The target is a Fis family transcriptional regulator from Paraburkholderia caballeronis.

Target sequence: MSRKTRERRPGPARPPRTQGKSLLLPMAQSLAMQVSIDNHLTLEVLRRGAAESFHLASLRQATYFAMLLNAAGYGDARPGLFRETDDAITRCHASSEQTGIWRIDDDAFDLLCEVLTLHDRQLATVPMYGLMDATRKLQKAAQK

Starting minibinder: MKTKEERLEEFADKQFKLASEAVKVQFEDDDEDDESEEEEEKAIKKERKEVLEILEILQGKRGSEFFAKISELTGEK

Structure prediction before any mutation:
């Protein structure tokens, strides 16, 4: 006969935090702005054909972050946005591998602009715990 | 002049800033002792490795398989 398990007690009471970051707050605005600038610069480098394969991979990763955050309730993506964007990335990846020139076409550029605009809003509003959850899911998808 | 690996590492550091901040927030409620700092440092190194691993996967032909896994994780059942 097993004993009834008491609900786990929280640890000793901690003083309330008056300042600093917490899991309930979004990231610092300066960090969100820096991530946004880096993503949009990556997009422009791809538009000009001056990129490398990891630039496109980075925007694909950002698209998946945006998809996970949107599914968690952070964002208002139209139906089909992420599928259309990923299909466009797949097309540009295959083309770039053949040519050796890492470039996106106008259709992929427009779709990625839409995704990055959504992602900028997500980063400005998502609490840190939401970002952590999305990061864990992205890492789980990388596992075999 | 930078090598491709140096450019990739520098580029990944941008994504790593985000993950690093998330890890630091996770440990901010712990006592500031040596054991806690060591655990945070290990968690940060793990996140860096995983960022690079994901970028390597997405640079290859398996990227579309990644989308299917992400779709599954969005709660579509």
């Amino acid at each position: 006969m097993s004993r009834k398990t008491r609900e786990r007690r929280p640890g000793p009471a901690r003083p309330p935090r008056t300042q600093g970051k917490s899991l309930l707050l979004p990231m610092a605005q300066s960090l969100a702005m820096q991530v946004s600038i880096d993503n949009h610069l990556t997009l422009e480098v791809l538009r000009r054909g001056a990129a490398e394969s990891f630039h496109l991979a980075s925007l694909r990763q950002a698209t998946y972050f945006a998809m996970l955050l949107n599914a968690a309730g952070y964002g208002d993506a139209r139906p089909g946005l992420f599928r259309e964007t990923d299909d466009a990335i797949t097309r540009c990846h295959a083309s770039s591998e053949q040519t050796g020139i890492w470039r996106i076409d106008d259709d992929a550029f427009d779709l990625l602009c839409e995704v990055l605009t959504l992602h900028d809003r997500q980063l400005a509003t998502v609490p840190m715990y939401g970002l952590m959850d999305a990061t864990r899911k992205l890492q789980k998808a990388a596992q075999k | 002049m930078k090598t491709k690996e140096e450019r990739l590492e520098e580029f990944a550091d941008k994504q790593f800033k985000l993950a690093s901040e998330a890890v630091k927030v996770q440990f901010e409620d712990d006592d500031e002792d040596d054991e806690s700092e060591e655990e945070e440092e290990k968690a940060i190194k793990k996140e860096r490795k995983e960022v690079l691993e994901i970028l390597e996967i997405l640079q290859g032909k398996r990227g579309s398989e990644f989308f299917a896994k992400i779709s599954e994780l969005t709660g579509e059942k």

All structures and binding outcomes here came from computational prediction, and none was measured.

## Variant 1: Q15E, K69R, I70S

In the binder's third helix, I70 lay against target Y64, M67, L68, L138 and A141, while K69 hydrogen-bonded to the backbone of target A141 and Q143. Q15, in the first helix, grazed target S58 and Q61. With these mutations in place, predicted binding was far weaker than for the starting design, which remained the template (the best design so far). The variant could not be placed reliably. A small polar serine probably suited the hydrophobic patch poorly, although the other mutations may have contributed.

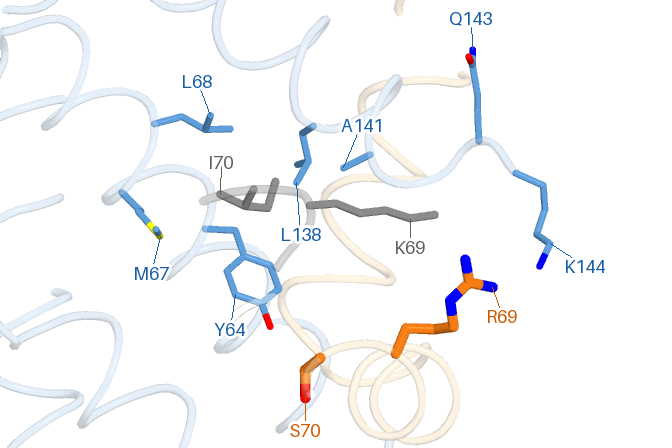
K69R and I70S are overlaid on the earlier pose near target Y64, L68 and A141, with old side chains gray, new ones orange and target residues blue. Dashes in these pictures mark polar contacts in a single prediction; only those that persist from model to model count as bonds in the text.

## Variant 2: K4R, E28F, L58F

Binder L58, in the second helix, sat among target A57, R60, Q61 and Y64. K4 brushed target E52, S53 and F54, and E28 brushed target S22. Predicted binding after these mutations deteriorated sharply, and no dependable complex emerged. Phenylalanine may have fitted the leucine's space badly, but its effect was not isolated.

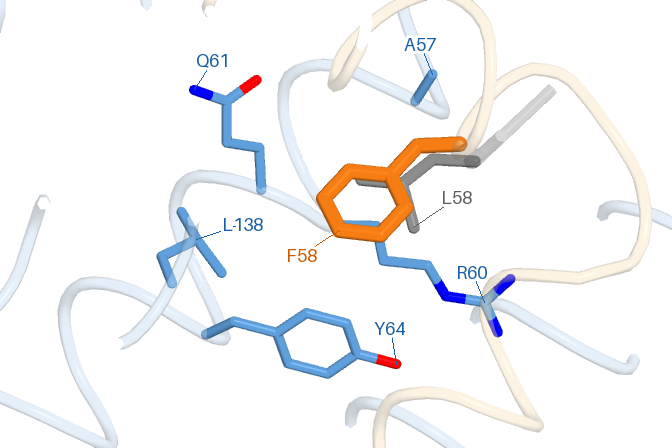
L58F is shown with target A57, R60, Q61 and Y64.

## Variant 3: K14N

K14, in the binder's first helix, rested against target D38. With K14N applied, binding was predicted to be maintained, and the template stayed the same. Asparagine still reached D38, and binder D29 gained contacts with target T18 and Q19. A positive charge at position 14 seemed dispensable.

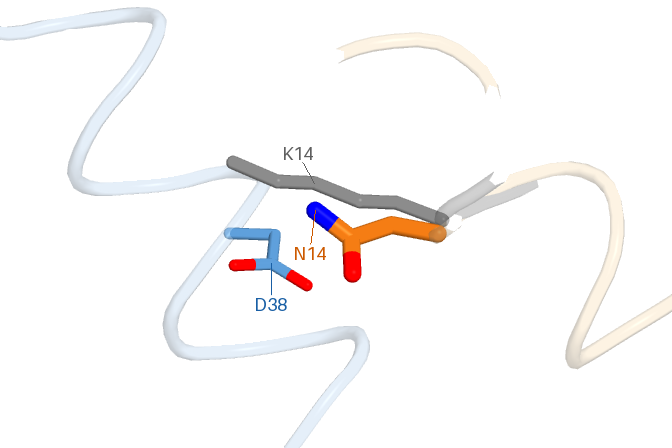
K14N is shown beside target D38.

## Variant 4: S64T

S64, in the binder's third helix, only skimmed target R60 and D86. The modelled interaction between the target and the S64T variant was essentially unaffected, and the mutation was not kept. Threonine lightly touched target R60 and T90, so its extra methyl group apparently found little to grip.

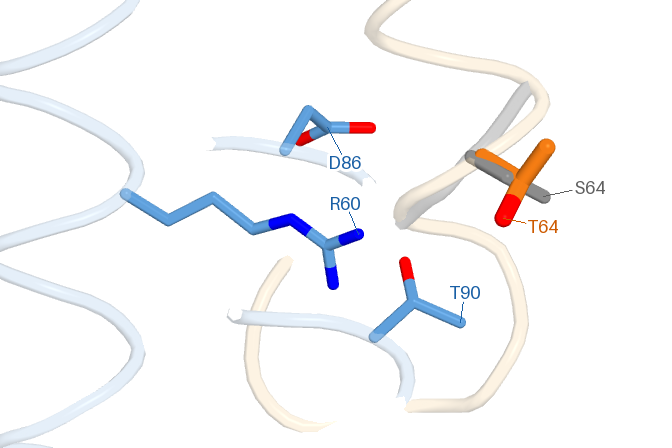
S64T is shown with target R60, D86 and T90.

## Variant 5: L8E, Q59L, T74M

Binder L8 leaned on target F54, and T74 on target M67, L68 and A71. Q59, in the second helix, met target S53 and F54 and hydrogen-bonded to S53, with a backbone hydrogen bond to target H93. When these mutations were introduced into the template, predicted binding was greatly weakened. No trustworthy arrangement was found. Placing a charge against an aromatic ring and removing glutamine's polar amide were both plausible causes.

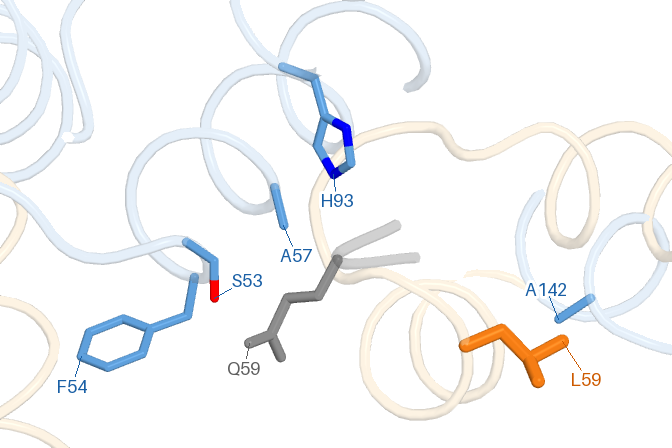
Q59L is overlaid on the earlier pose near target S53, F54 and H93.

## Variant 6: E28R, D31L, L73I

Binder L73, in the third helix, lay along target K137 and K140. E28 grazed target S22, and the loop residue D31 had no lasting partner. When introduced into this binder, the mutations improved predicted binding, and the variant became the template.

I73 contacted target K137 and A141, L31 brushed target R6, and R28 made no stable contact. Nearby, binder D29 gained hydrogen bonds to the side chain and backbone of target S22. Either the branched isoleucine or the less acidic loop region could have helped.

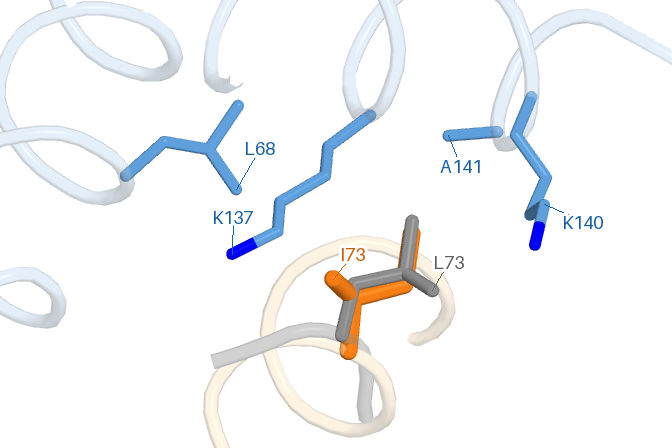
L73I is shown with target L68, K137, K140 and A141.

## Variant 7: A22L

A22, in the binder's first helix, touched only target M132. With A22L in place, predicted binding was stronger than for the template, and the mutation was carried forward. Leucine reached target M128 and L131 as well as M132, and binder Q15 gained a hydrogen bond to target S58. The longer side chain probably covered hydrophobic surface that alanine had left unused.

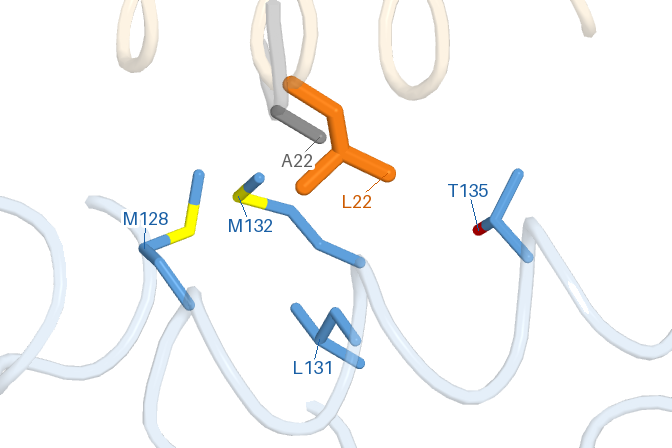
A22L is shown with target M128, L131 and M132.

## Variant 8: F11Y, I54S, L58V

Binder F11, in the first helix, rested on target F54, H55 and S58. In the second helix, I54 met target Q61, L138, Q139 and A142, and L58 met target A57, R60, Q61 and Y64. Modelled binding after these mutations deteriorated severely.

Y11 kept the ring contacts and added a hydrogen bond to target T42. However, S54 only grazed target Q61 and A142, and V58 lost Q61 while retaining A57, Y64 and a backbone hydrogen bond to R60. Shrinking neighbouring hydrophobic side chains likely cost more than a new hydrogen bond could repay, though tyrosine was not tested alone.

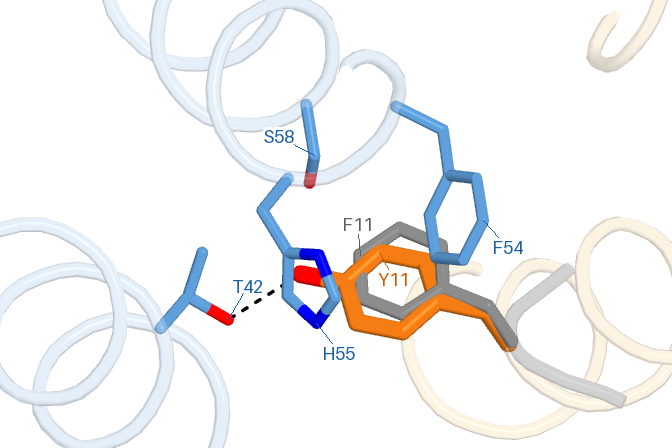
F11Y is shown with target T42, F54, H55 and S58.

## Variant 9: G63A, I70V, S71L

In the binder's third helix, G63 skimmed target R60 and Y64, and S71 skimmed target M67. I70 lay against target Y64, M67, L68, L138 and A141. With these mutations applied, predicted binding was enhanced, and all were carried forward.

A63 settled against target R60 and L71 against target M67. V70 kept Y64, M67 and L68 but no longer reached L138 or A141, and binder K69 lost its hydrogen bond to target A141. The added nonpolar contact, and alanine's greater helix propensity than glycine, may have outweighed those losses. Unlike serine, valine kept position 70 hydrophobic, but whether it helped or was merely tolerated remained unclear.

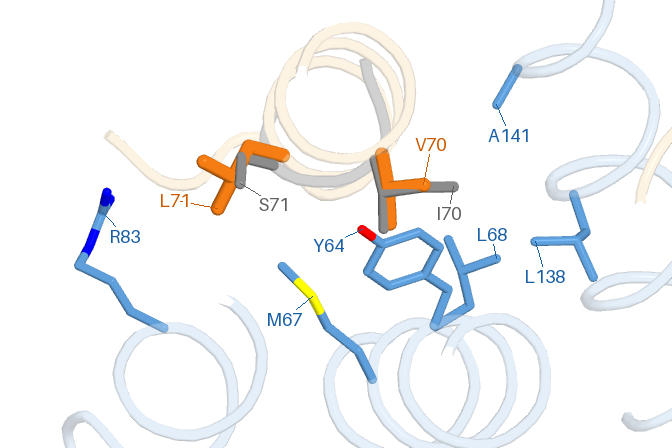
I70V and S71L are shown with target Y64, M67, L68, L138 and A141.

## Variant 10: Q26E, E47P, L58N

Binder E47, in the second helix, formed a salt bridge with target R136 and a hydrogen bond to target Q139. Q26 touched target M132, and L58 occupied its site beside target A57 and Y64. The predicted interaction between the target and this variant suffered badly, leaving no credible pose. Proline removed the charge pair and may have distorted the helix, while asparagine put a polar group in leucine's place. Each replacement of L58 had accompanied a large drop, though always alongside other mutations.

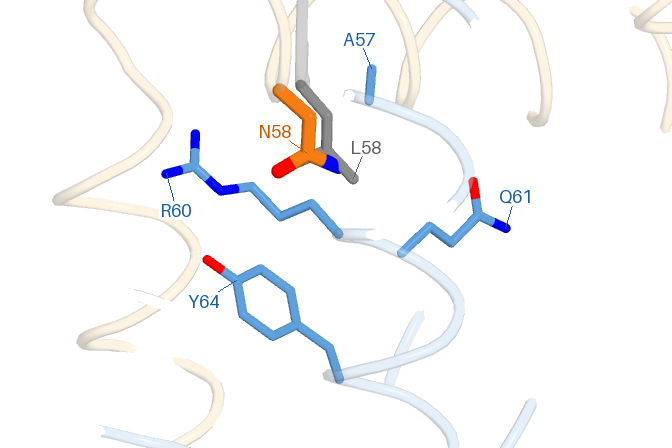
L58N is shown with target A57, R60, Q61 and Y64.

## Variant 11: Q26K, E50A, Q59A

Binder Q26 touched target M132, E50 touched target Q139, and Q59 engaged target S53, F54 and H93. When these mutations were introduced into the template, predicted binding was weakened. K26 and A50 kept their partners, whereas A59 lost its hydrogen bonds and the F54 contact, only resting against S53. Binder K4 also left target F54. Position 59 was therefore the likeliest source of the decline.

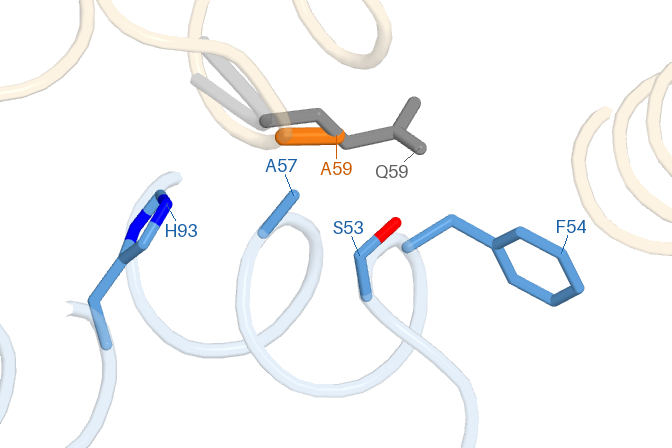
Q59A is shown with target S53, F54 and H93.

## Variant 12: V70W

V70, in the binder's third helix, sat against target Y64, M67 and L68. When introduced into this binder, V70W severely impaired predicted binding. Tryptophan also reached target L138 and A141, as isoleucine once had, but the binder shifted. Binder R7 lost its packing with target E52, V25 left target M128, and K69 lost its hydrogen bond to target Q143. The indole was probably too bulky, gaining local contact at the expense of the overall fit.

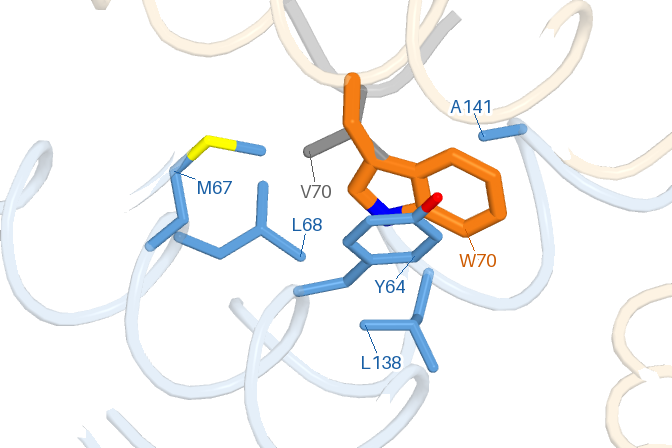
V70W is shown with target Y64, M67, L68, L138 and A141.

## Variant 13: T74I

T74, near the end of the binder's third helix, contacted target M67 and A71. With T74I in place, predicted binding was about the same as for the template, which was retained. Isoleucine added target L68, and binder Q15 gained a hydrogen bond to target Q61, but binder K17 lost its salt bridge with target D38. Such gains and losses may have cancelled.

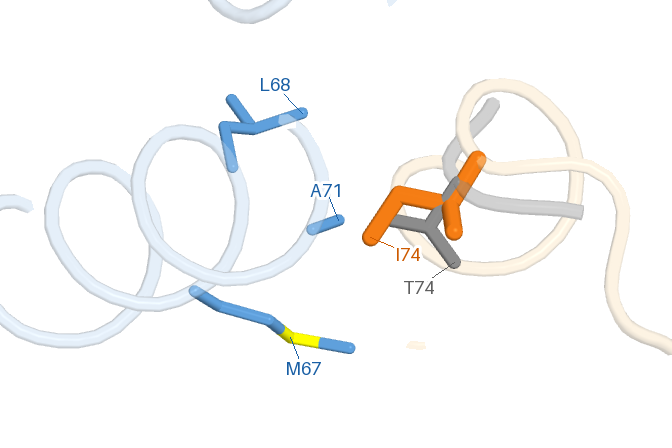
T74I is shown with target M67, L68 and A71.

## Variant 14: D29A, D33E, Q59A

In the template, binder loop residues D29 and D33 had no persistent target contact, while Q59 engaged target S53, F54 and H93. Predicted binding after these mutations deteriorated. A29 gained a backbone hydrogen bond to target Q19, and E33 remained unengaged. A59 kept only the backbone hydrogen bond to H93, and binder K4 again left target F54. A second decline with Q59A, among different accompanying mutations, strengthened the case for glutamine.

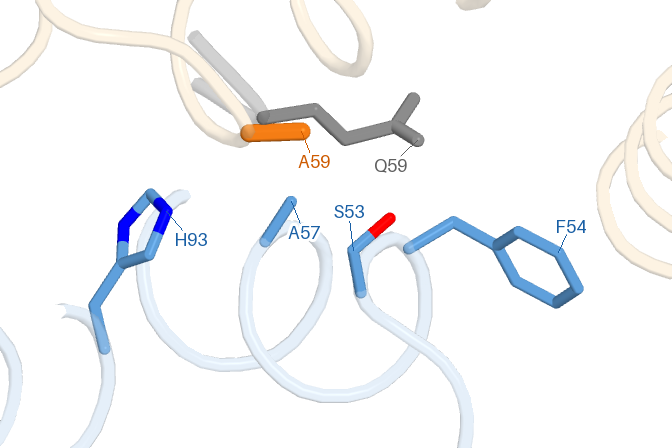
Q59A is shown beside target S53, F54, A57 and H93.

## Variant 15: E50S, L55K, Q59G

In the binder's second helix, E50 touched target Q139, L55 lay on target A57 and S58, and Q59 engaged target S53, F54 and H93. With these mutations applied, predicted binding was greatly reduced. S50 gained a hydrogen bond to Q139, K55 traded leucine's packing for a hydrogen bond to target Q61, and G59 kept only the backbone bond to H93. The new polar contacts presumably could not replace the lost packing, and glycine may also have loosened the helix.

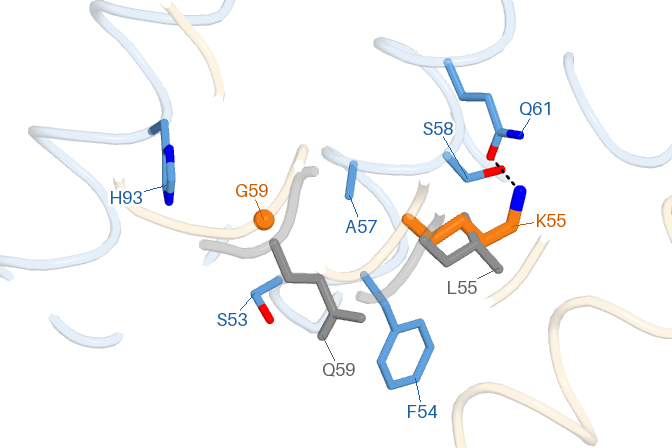
Q59G and L55K are shown with target S53, A57, S58, Q61 and H93.

## Variant 16: F67Q

F67, in the binder's third helix, nestled among target Y64, M67, R83 and D86. The modelled interaction between the target and the F67Q variant suffered heavily, and no reliable complex was obtained. This lone mutation suggested that the ring was an anchor, offering Y64 and M67 a broad nonpolar face that a flexible amide could not supply.

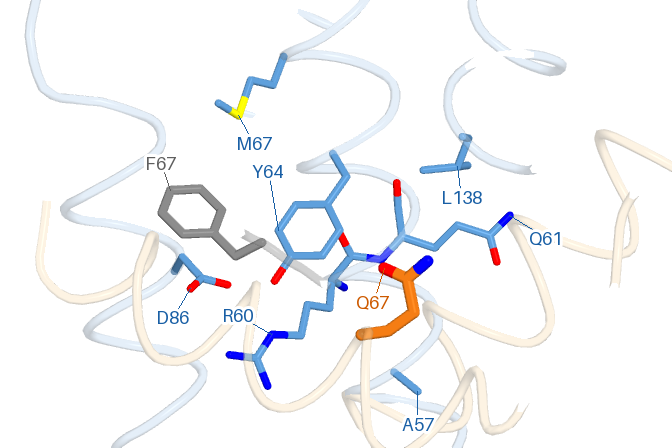
F67Q is overlaid on the earlier pose near target Y64, M67 and D86.

## Variant 17: I57V

I57, in the binder's second helix, rested on target A142. When I57V was introduced into the template, predicted binding was left essentially unchanged, and the mutation was not adopted. Valine only grazed A142, suggesting that close packing there contributed little.

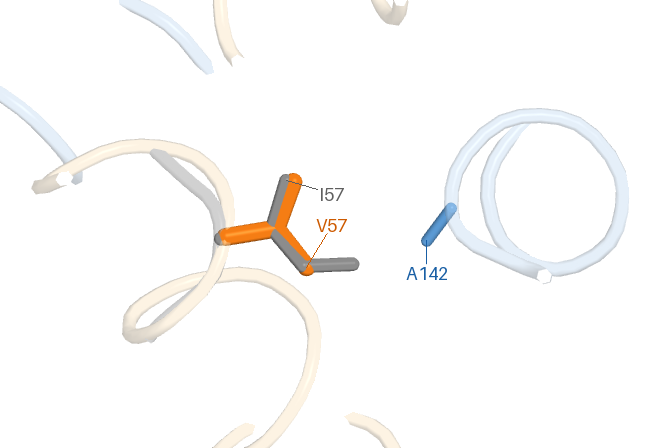
I57V is shown beside target A142.

## Variant 18: F11W

Binder F11 lay against target F54, H55 and S58. When introduced into this binder, F11W impaired predicted binding. Tryptophan kept the same partners, while binder K4 lost target F54 and binder K17 gained target L31 and Q34. The larger ring may have nudged the first helix, but the contacts did not clearly explain the decline.

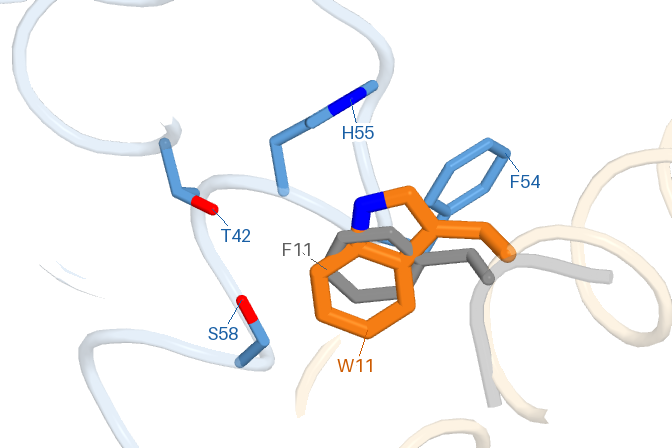
F11W is shown with target T42, F54, H55 and S58.

## The final design and what the target favored

Variant 9 was the best overall, with a confidently modelled interface and predicted binding far stronger than at the start. It carried A22L, E28R, D31L, G63A, I70V, S71L and L73I.

Final sequence: MKTKEERLEEFADKQFKLASELVKVQFRDDLEDDESEEEEEKAIKKERKEVLEILEILQGKRASEFFAKVLEITGEK

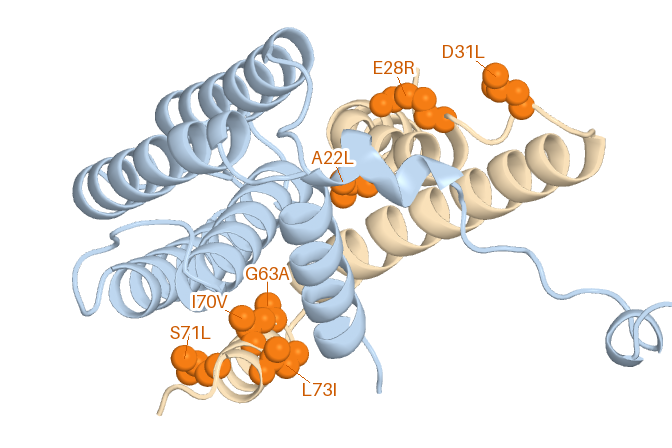
The final complex is shown with the target pale blue, the binder pale orange and the side chains that differ from the start as orange spheres.

The predictions favored well-fitted hydrophobic side chains on all three binder helices. The clearest evidence, from single mutations, supported phenylalanine at binder position 67 against target Y64 and M67, and leucine at 22 against target M128, L131 and M132. Position 70 suited valine or isoleucine, and position 11 suited phenylalanine better than tryptophan.

Combined mutations gave less certain support for keeping binder I54, L55 and L58 along the target surface around A57, Q61, Y64 and L138. They also favored Q59 for hydrogen bonding to target S53, and the group of A63, V70 and L71. Binder F66 and V25 made broad contacts but were never varied. Binder positions 14, 57, 64 and 74 tolerated the modest changes tried.

The predictions argued against tryptophan at 11 or 70, polar replacements within the hydrophobic face, and probably proline or glycine in the second helix. Extra contacts or hydrogen bonds were a poor trade when they came with lost packing or a displaced binder.